# Designing an antibody against a DUF4926 protein

The target is a DUF4926 domain-containing protein from a Chloroflexia bacterium; the sequence may cover just one domain. Its site spans strands, including V27, V29, D30, E41 and I48, and loops, including E3, R66 and F69.

Target sequence: MHEYDIVEVTSDHPELAPGLTSGTRGVIVDLPANSSVAAVEFALSGDIDVFLLDVGQLRPVNASNRQGFDISQD

Starting antibody Fv: VH: EVQLVESGGGLVQPGGSLRLSCAASGFTISSYKMHWVRQAPGKGLEWVAYIFLLTGRTDYADSVKGRFTISADTSKNTAYLQMNSLRAEDTAVYYCSRKGPVPLGGYGVYYWGQGTLVTVSS VL: DIQMTQSPSSLSASVGDRVTITCRASQAVDGNLAWYQQKPGKAPKLLIYAADNLASGVPSRFSGSGSGTDFTLTISSLQPEDFATYYCQSIGSPPTFGQGTKVEIK

Here is the predicted structure of the unmutated complex.
Amino acid sequence: MHEYDIVEVTSDHPELAPGLTSGTRGVIVDLPANSSVAAVEFALSGDIDVFLLDVGQLRPVNASNRQGFDISQD
Amino acid sequence: EVQLVESGGGLVQPGGSLRLSCAASGFTISSYKMHWVRQAPGKGLEWVAYIFLLTGRTDYADSVKGRFTISADTSKNTAYLQMNSLRAEDTAVYYCSRKGPVPLGGYGVYYWGQGTLVTVSS
Amino acid sequence: DIQMTQSPSSLSASVGDRVTITCRASQAVDGNLAWYQQKPGKAPKLLIYAADNLASGVPSRFSGSGSGTDFTLTISSLQPEDFATYYCQSIGSPPTFGQGTKVEIK
Repeated sequence: MHEYDIVEVTSDHPELAPGLTSGTRGVIVDLPANSSVAAVEFALSGDIDVFLLDVGQLRPVNASNRQGFDISQD
Repeated sequence: EVQLVESGGGLVQPGGSLRLSCAASGFTISSYKMHWVRQAPGKGLEWVAYIFLLTGRTDYADSVKGRFTISADTSKNTAYLQMNSLRAEDTAVYYCSRKGPVPLGGYGVYYWGQGTLVTVSS
Repeated sequence: DIQMTQSPSSLSASVGDRVTITCRASQAVDGNLAWYQQKPGKAPKLLIYAADNLASGVPSRFSGSGSGTDFTLTISSLQPEDFATYYCQSIGSPPTFGQGTKVEIK
């Protein structure tokens, strides 16, 4: 998993945001070397929110940052 | 509305120090990487540093490591660039910037301040 | 760090010309590439993000293309307001700018 990879959460995270449910897609905006914690940006209900998530809670989405799609429209 | 306002530029002698401020409004600076980018007169853009308060990370261009320190004060929603041991080659307009919200697949730097001029000369 | 190399460093063109500027990255950036326009005395303005998406308010005569390491900004019919310097940037950590391409009136 690398910075700016497209990922999805594998479970619901109501403690972070009500709309952050399993399958919600986001972009890794920071992943420090030797860290298991990533900062992930989501577009939830028209808002942009960044949360810290363990990489084990994330799954890569057919990873190519060259293929644009709008994470706010899923 | 997102706005970035730089201040603190001026004329300083080589070896001197200066602190730049970037006052942000319309968003919380702790949620985004905040960048400093500079442009020497007649030259191109050079990235200088970033701070990401959410993860506690900072990074610097090799040309400024050990001399410049980026910091932030969340109570004032303001980022700072402390510049020490200034050299003539540090003469530039300094911009603070933030990535825009992006459709999936990438980010551009969408928000720029107007810049603040730092002149390092005898 | 990713190095970004633009070609040409400068060019002269007339109103109505098709202008093409290229940017090569030292390693794959795969759509994490942006293009900026900068006029003298102004902050840069985002034109293109994710290699081929127009930023809000950017005229349709601007387009971006490319993937991997090789990217192109095209102005299909140059207008008087398009005389400026153009920069590409990798969107990474740290982000890296190309050296710029100055587009001048012929």

Binder residues carry H: (heavy chain) or L: (light chain), while target residues have no prefix. Numbering runs sequentially along each chain. Every structure and outcome here comes from computer prediction, with nothing measured at the bench. Each mutant is built on the baseline, the best design so far, and compared with it.

## Mutant 1

Problem: The starting binder has no reliable placement on the target, so its contacts are unknown. Are H:S31L, H:P103E, L:G31P and L:S93N together likely to strengthen binding?

Solution: No, they are probably neutral. The placement remains uncertain, and the baseline stays.

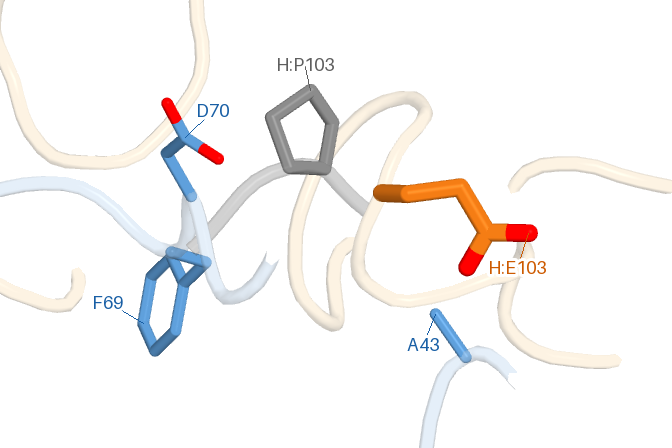
H:P103E near target A43, F69 and D70, with the old side chain gray, the new one orange and target residues blue. Dashes in these pictures mark polar contacts in a single prediction; a bond that most other predictions lack is treated as absent in the text.

## Mutant 2

Problem: L:I91, in CDR-L3, has no dependable contacts to inspect. Does L:I91L leave the target bound more firmly?

Solution: No, about as firmly, by prediction. Moving the branch in this hydrophobic side chain does not settle the binder, and the substitution is dropped.

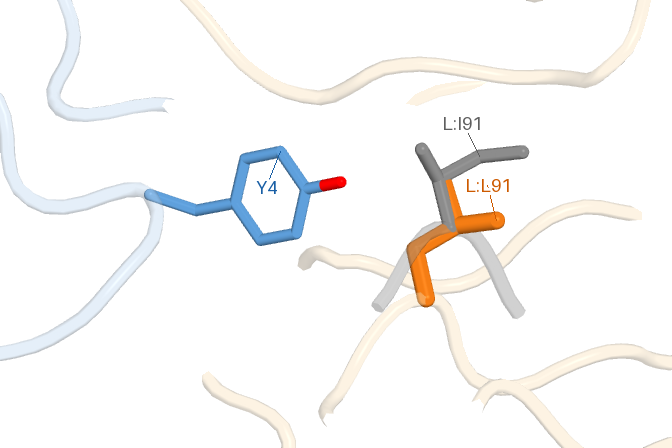
L:I91L near target Y4.

## Mutant 3

Problem: Consider H:L104I and H:Y107P in CDR-H3, with L:G31N and L:N32H in CDR-L1, all at positions without established partners. Are they worth making?

Solution: Not for binding, as little change is expected. There is still no trustworthy complex to interpret, so the starting design remains the baseline.

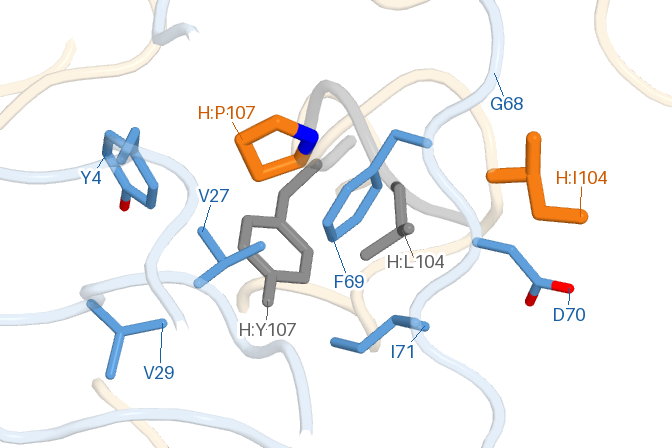
H:L104I and H:Y107P with target Y4, V27, V29 and G68 through I71.

## Mutant 4

Problem: H:P103, in CDR-H3, likewise has no known partner. How would you characterise the impact of H:P103V on the bound state?

Solution: The modelled bound state is stabilised, and this becomes the baseline. A defined complex emerges, with H:V103 against V27, E41, A43, F69 and I71 and its backbone hydrogen-bonded to E41. Valine offers the backbone NH that proline lacks, plus a compact hydrophobic side chain. Both probably matter, since glutamate also has that NH yet brings no gain in mutant 1, albeit alongside other substitutions.

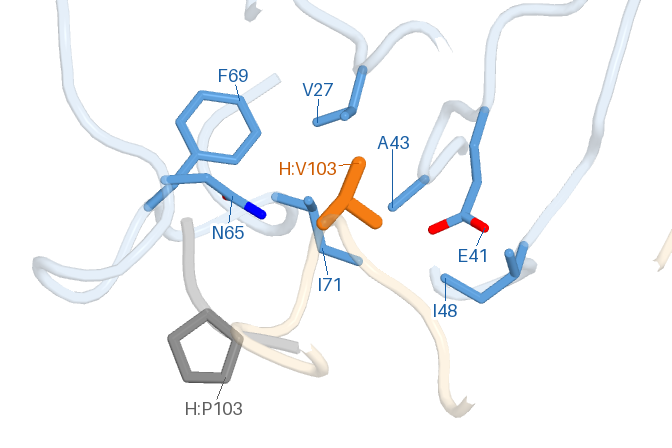
H:P103V, with the old binder laid onto the new pose, among target V27, E41, A43, I48, F69 and I71.

## Mutant 5

Problem: H:F52, in CDR-H2, rests on D30 and A39, while H:Y107 lies against Y4, N65 and R66. What would you expect from H:F52L with H:Y107P?

Solution: Expect weaker binding, most likely. The binder's placement becomes uncertain again, and the pair is discarded. Losing two aromatic rings plausibly removes needed packing, though neither substitution can be blamed individually.

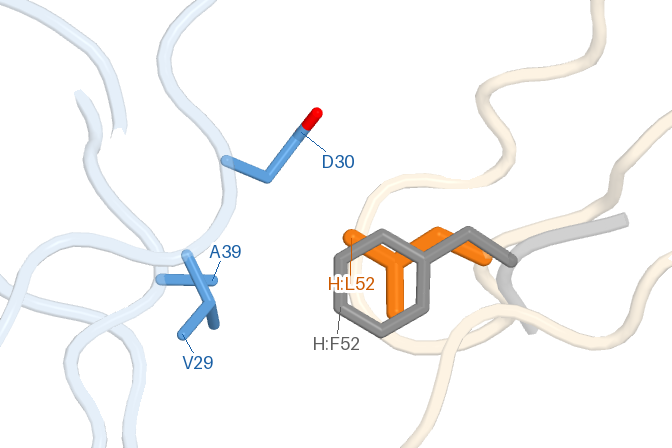
H:F52L near target V29, D30 and A39.

## Mutant 6

Problem: H:R57, in CDR-H2, forms a salt bridge with D30 and touches P32. L:G31 and L:N32 make no lasting contact, and L:I91 only grazes Y4. Are H:R57S, L:G31L, L:N32H and L:I91L likely to strengthen binding?

Solution: Yes, likely, and all four are carried forward. H:S57 loses touch with the target, but L:L31 meets R66, L:H32 meets Y4 and F69, and L:L91 makes a backbone hydrogen bond to Y4. Elsewhere, H:K99 gains a salt bridge with E3, H:V102 reaches F69 and H:V103 reaches I48. Broader light-chain contact may outweigh the lost bridge, but the credit belongs to the set.

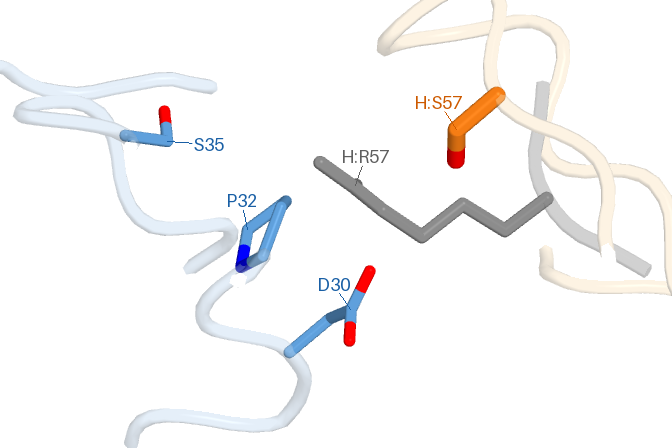
H:R57S near target D30, P32 and S35.

## Mutant 7

Problem: H:K99, in CDR-H3, has its salt bridge with E3 and both touches and hydrogen-bonds to Y4. Does H:K99E leave the target held more firmly?

Solution: Yes, more firmly in the prediction, giving a new baseline. H:E99 keeps a hydrogen bond to Y4 but puts negative charge beside E3, which is normally unfavorable. H:F52 gains contact with V29, H:V103 with F42 and H:Y107 with Y4, while H:V102 loses F69, H:V103 loses I48 and H:L104 loses A43. The loops may be seated better, but these contacts do not clearly explain the gain.

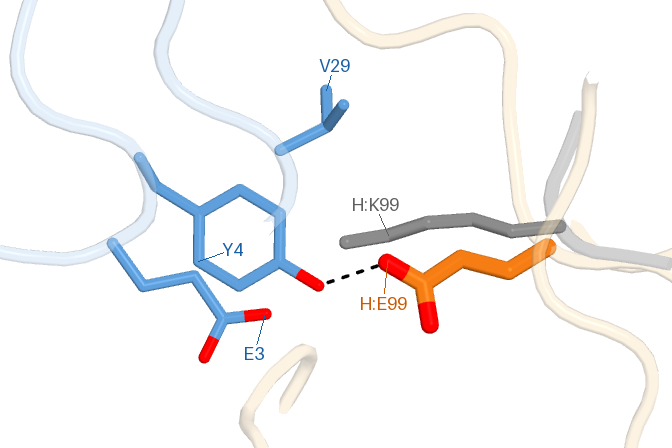
H:K99E near target E3, Y4 and V29.

## Mutant 8

Problem: H:P101, in CDR-H3, sits against I48. Is H:P101V worth making?

Solution: Probably not; binding is predicted to fall, and proline stays. Valine still touches I48, so the contacts do not account for the drop. The proline ring may hold this part of the loop in a useful shape.

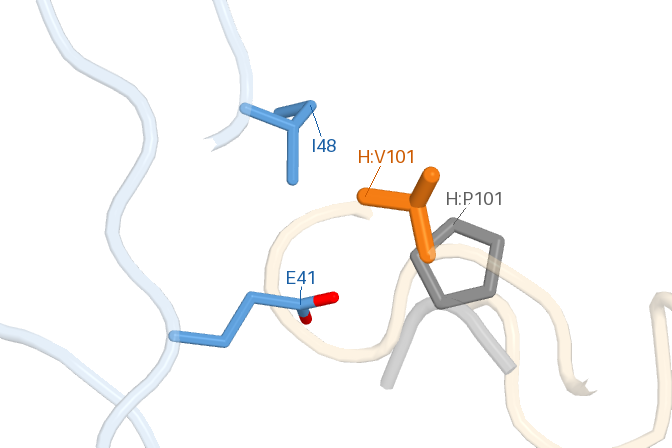
H:P101V near target E41 and I48.

## Mutant 9

Problem: L:H32 now leans on Y4. How does L:H32F affect the bound state?

Solution: The bound state is predicted to be destabilised, so histidine is retained. Phenylalanine also leans on Y4, leaving the cause unclear. Its larger ring may simply fit less comfortably.

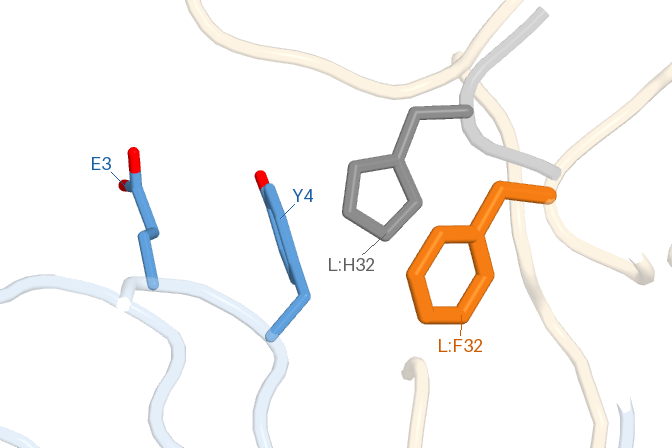
L:H32F near target E3 and Y4.

## Mutant 10

Problem: In CDR-H2, H:Y50 brushes D30 and H:L54 covers V50 and L52. H:P101 touches I48, and L:G92 just reaches Y4. What would you expect from H:Y50R, H:L54E, H:P101R and L:G92T together?

Solution: Expect weaker binding, probably, so none is kept. H:R50 and H:R101 form salt bridges with E3 and E41 respectively, and H:K33 and H:V103 gain contacts. However, H:E54 retains only V50, L:T92 has no stable partner, and H:F52 loses D30 and A39. Placing charge on a hydrophobic patch and again removing H:P101 may cost more than the bridges return.

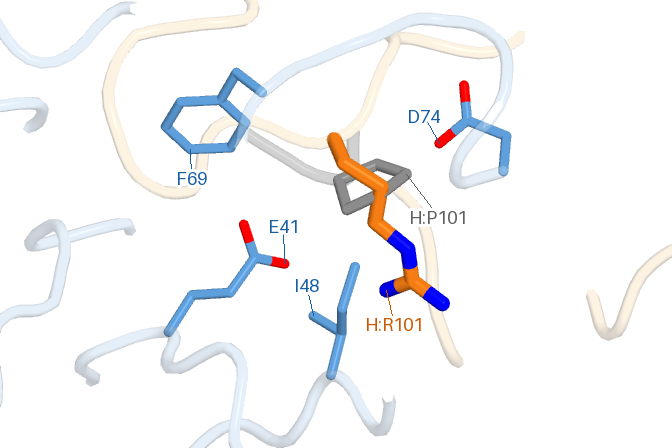
H:P101R near target E41, I48, F69 and D74.

## Mutant 11

Problem: H:V103 contacts V27, E41, F42, A43 and I71, with a backbone hydrogen bond to E41. Is H:V103P likely to strengthen binding?

Solution: No, it probably weakens it greatly, and valine stays. Proline merely skims F69, and the hydrogen bond is gone. This reversal supports mutant 4: the position seems to need both a free backbone NH and hydrophobic packing.

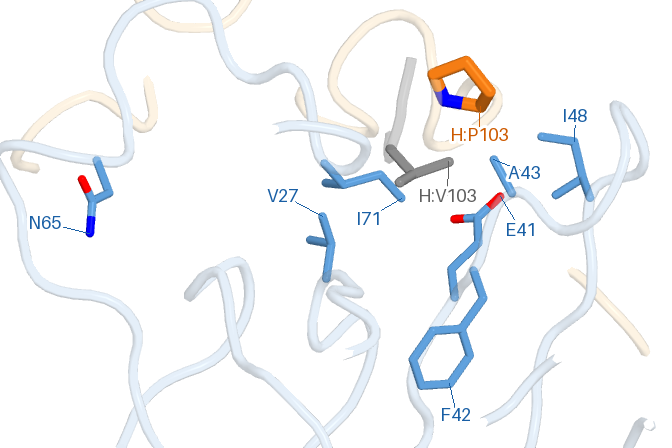
H:V103P among target V27, E41, F42, A43, I48 and I71.

## Mutant 12

Problem: L:H32 touches Y4, while L:N53, in CDR-L2, makes no consistent contact. Do L:H32L and L:N53Q leave the target bound more firmly?

Solution: No, about as firmly in the model, so the baseline holds. L:L32 touches Y4 and F69, and L:Q53 just reaches R66. In this pairing, leucine seems an adequate stand-in for histidine, suggesting that fit matters more here than aromaticity.

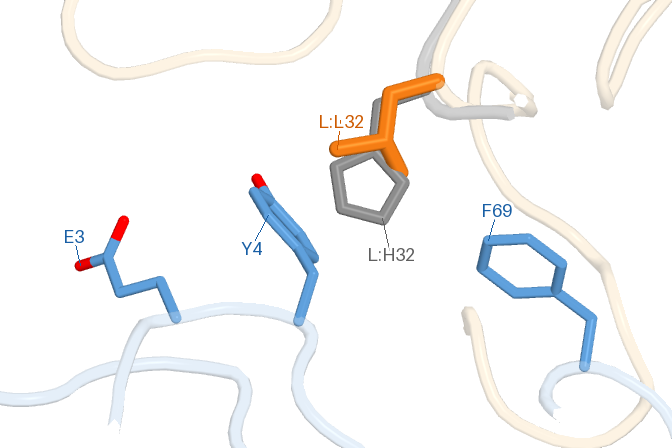
L:H32L near target E3, Y4 and F69.

## Mutant 13

Problem: H:K33, in CDR-H1, forms salt bridges with E3 and D30, lies against D30 and hydrogen-bonds to the V29 backbone. Is H:K33H worth making?

Solution: Probably, yes. A gain in binding is predicted, and the substitution is adopted. H:H33 touches and hydrogen-bonds to D30, and H:S31 picks up V50. A shorter, less flexible side chain may suit this spot, although the contacts alone do not show why it beats two salt bridges.

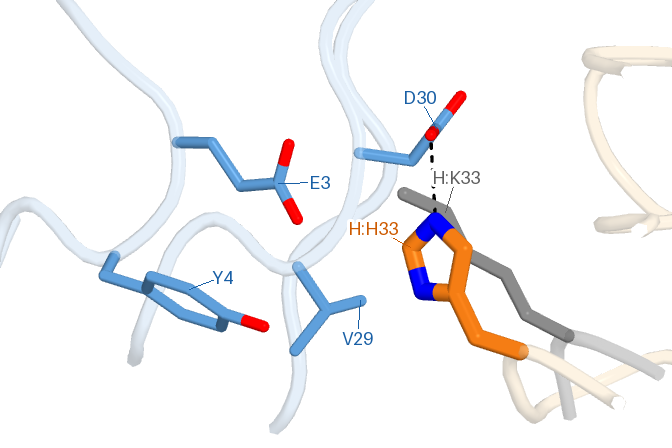
H:K33H near target E3, Y4, V29 and D30.

## Mutant 14

Problem: H:T55, in CDR-H2, hydrogen-bonds to D30 and touches D30 and P32. H:V102 rests on Y4 and V27, with a backbone hydrogen bond to E41. What do H:T55L and H:V102I do to the bound state?

Solution: The computed bound state is stabilised, and both join the baseline. H:L55 gives up the hydrogen bond but extends its contacts to A38, A39 and L52. H:I102 keeps valine's interactions and adds V29. H:H33 trades its packing on D30 for a hydrogen bond to the V29 backbone. Fuller coverage of hydrophobic strand surface probably helps, though the two contributions cannot be separated.

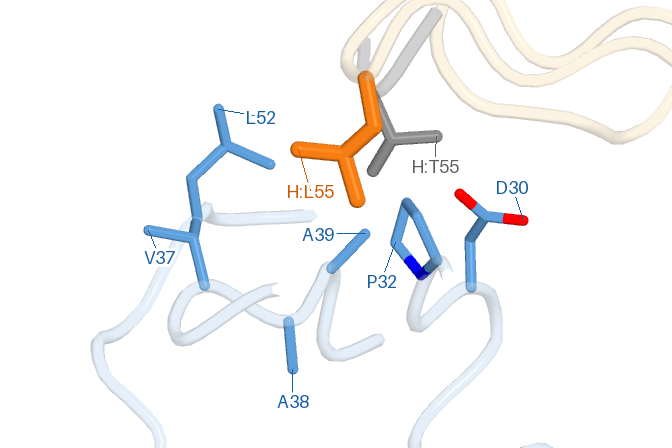
H:T55L among target D30, P32, V37, A38, A39 and L52.

## Mutant 15

Problem: H:F52 covers V29, D30 and A39. In CDR-H3, H:G105 grazes F69, H:G106 has no regular partner, and H:Y111 hydrogen-bonds to the Q73 backbone. What would you expect from H:F52Y, H:G105R, H:G106V and H:Y111L together?

Solution: Expect much weaker binding, most likely; the set is dropped. H:R105 reaches D70 and S72, but H:Y52 loses V29, H:S31 loses V50, and neither H:V106 nor H:L111 holds a contact. Replacing two glycines may strain the loop, compounding the lost packing and hydrogen bond, but no single cause is isolated.

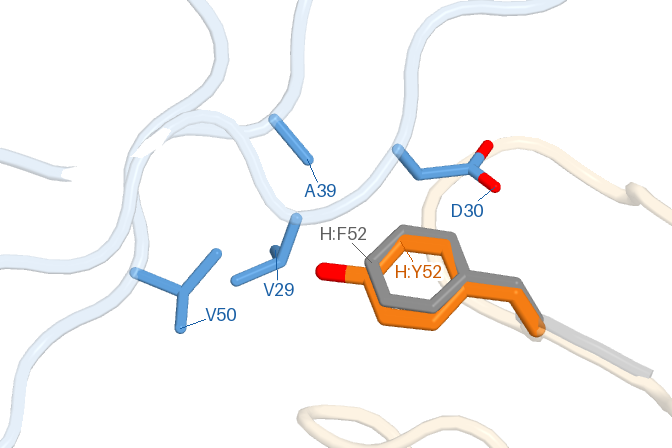
H:F52Y near target V29, D30, A39 and V50.

## The resulting design

Mutant 14 is the best overall, with predicted binding far better than the start and a moderately confident interface. It carries H:K33H, H:T55L, H:R57S, H:K99E, H:V102I, H:P103V, L:G31L, L:N32H and L:I91L.

Final sequence: VH: EVQLVESGGGLVQPGGSLRLSCAASGFTISSYHMHWVRQAPGKGLEWVAYIFLLLGSTDYADSVKGRFTISADTSKNTAYLQMNSLRAEDTAVYYCSREGPIVLGGYGVYYWGQGTLVTVSS VL: DIQMTQSPSSLSASVGDRVTITCRASQAVDLHLAWYQQKPGKAPKLLIYAADNLASGVPSRFSGSGSGTDFTLTISSLQPEDFATYYCQSLGSPPTFGQGTKVEIK

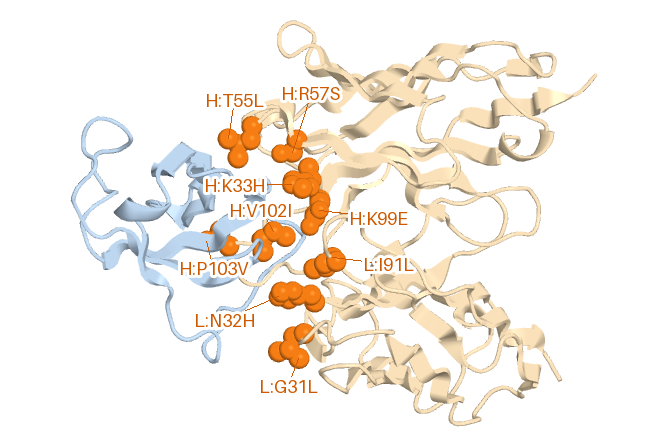
The whole final complex, with the target pale blue, the binder pale orange and side chains that differ from the start as orange spheres.

## What this target wants

The predictions favor a hydrophobic CDR-H3 anchor. H:I102 and H:V103 make backbone hydrogen bonds to E41 and, with H:P101 and H:L104, cover Y4, V27, V29, F42, A43, I48 and F69. Proline is favored at H:101 and strongly disfavored at H:103.

A second patch, spanning V29, P32, A38, A39, V50 and L52, suits the nonpolar H:F52, H:L54 and H:L55. Nearby D30 takes hydrogen bonds from H:H33 and, in the final model, H:S57. Y4 is met by H:E99, H:Y107, L:L91 and L:H32, where histidine or leucine fares better than phenylalanine. At the edges, H:Y111 hydrogen-bonds to the Q73 backbone, and L:L31 and L:D52 engage R66.

The predictions argue against chasing salt bridges with E3, D30 or E41 at the expense of fit. On weaker evidence from combined substitutions, they also discourage charge at H:54 and replacing H:F52, H:Y107, H:Y111 or the glycines at H:105 and H:106.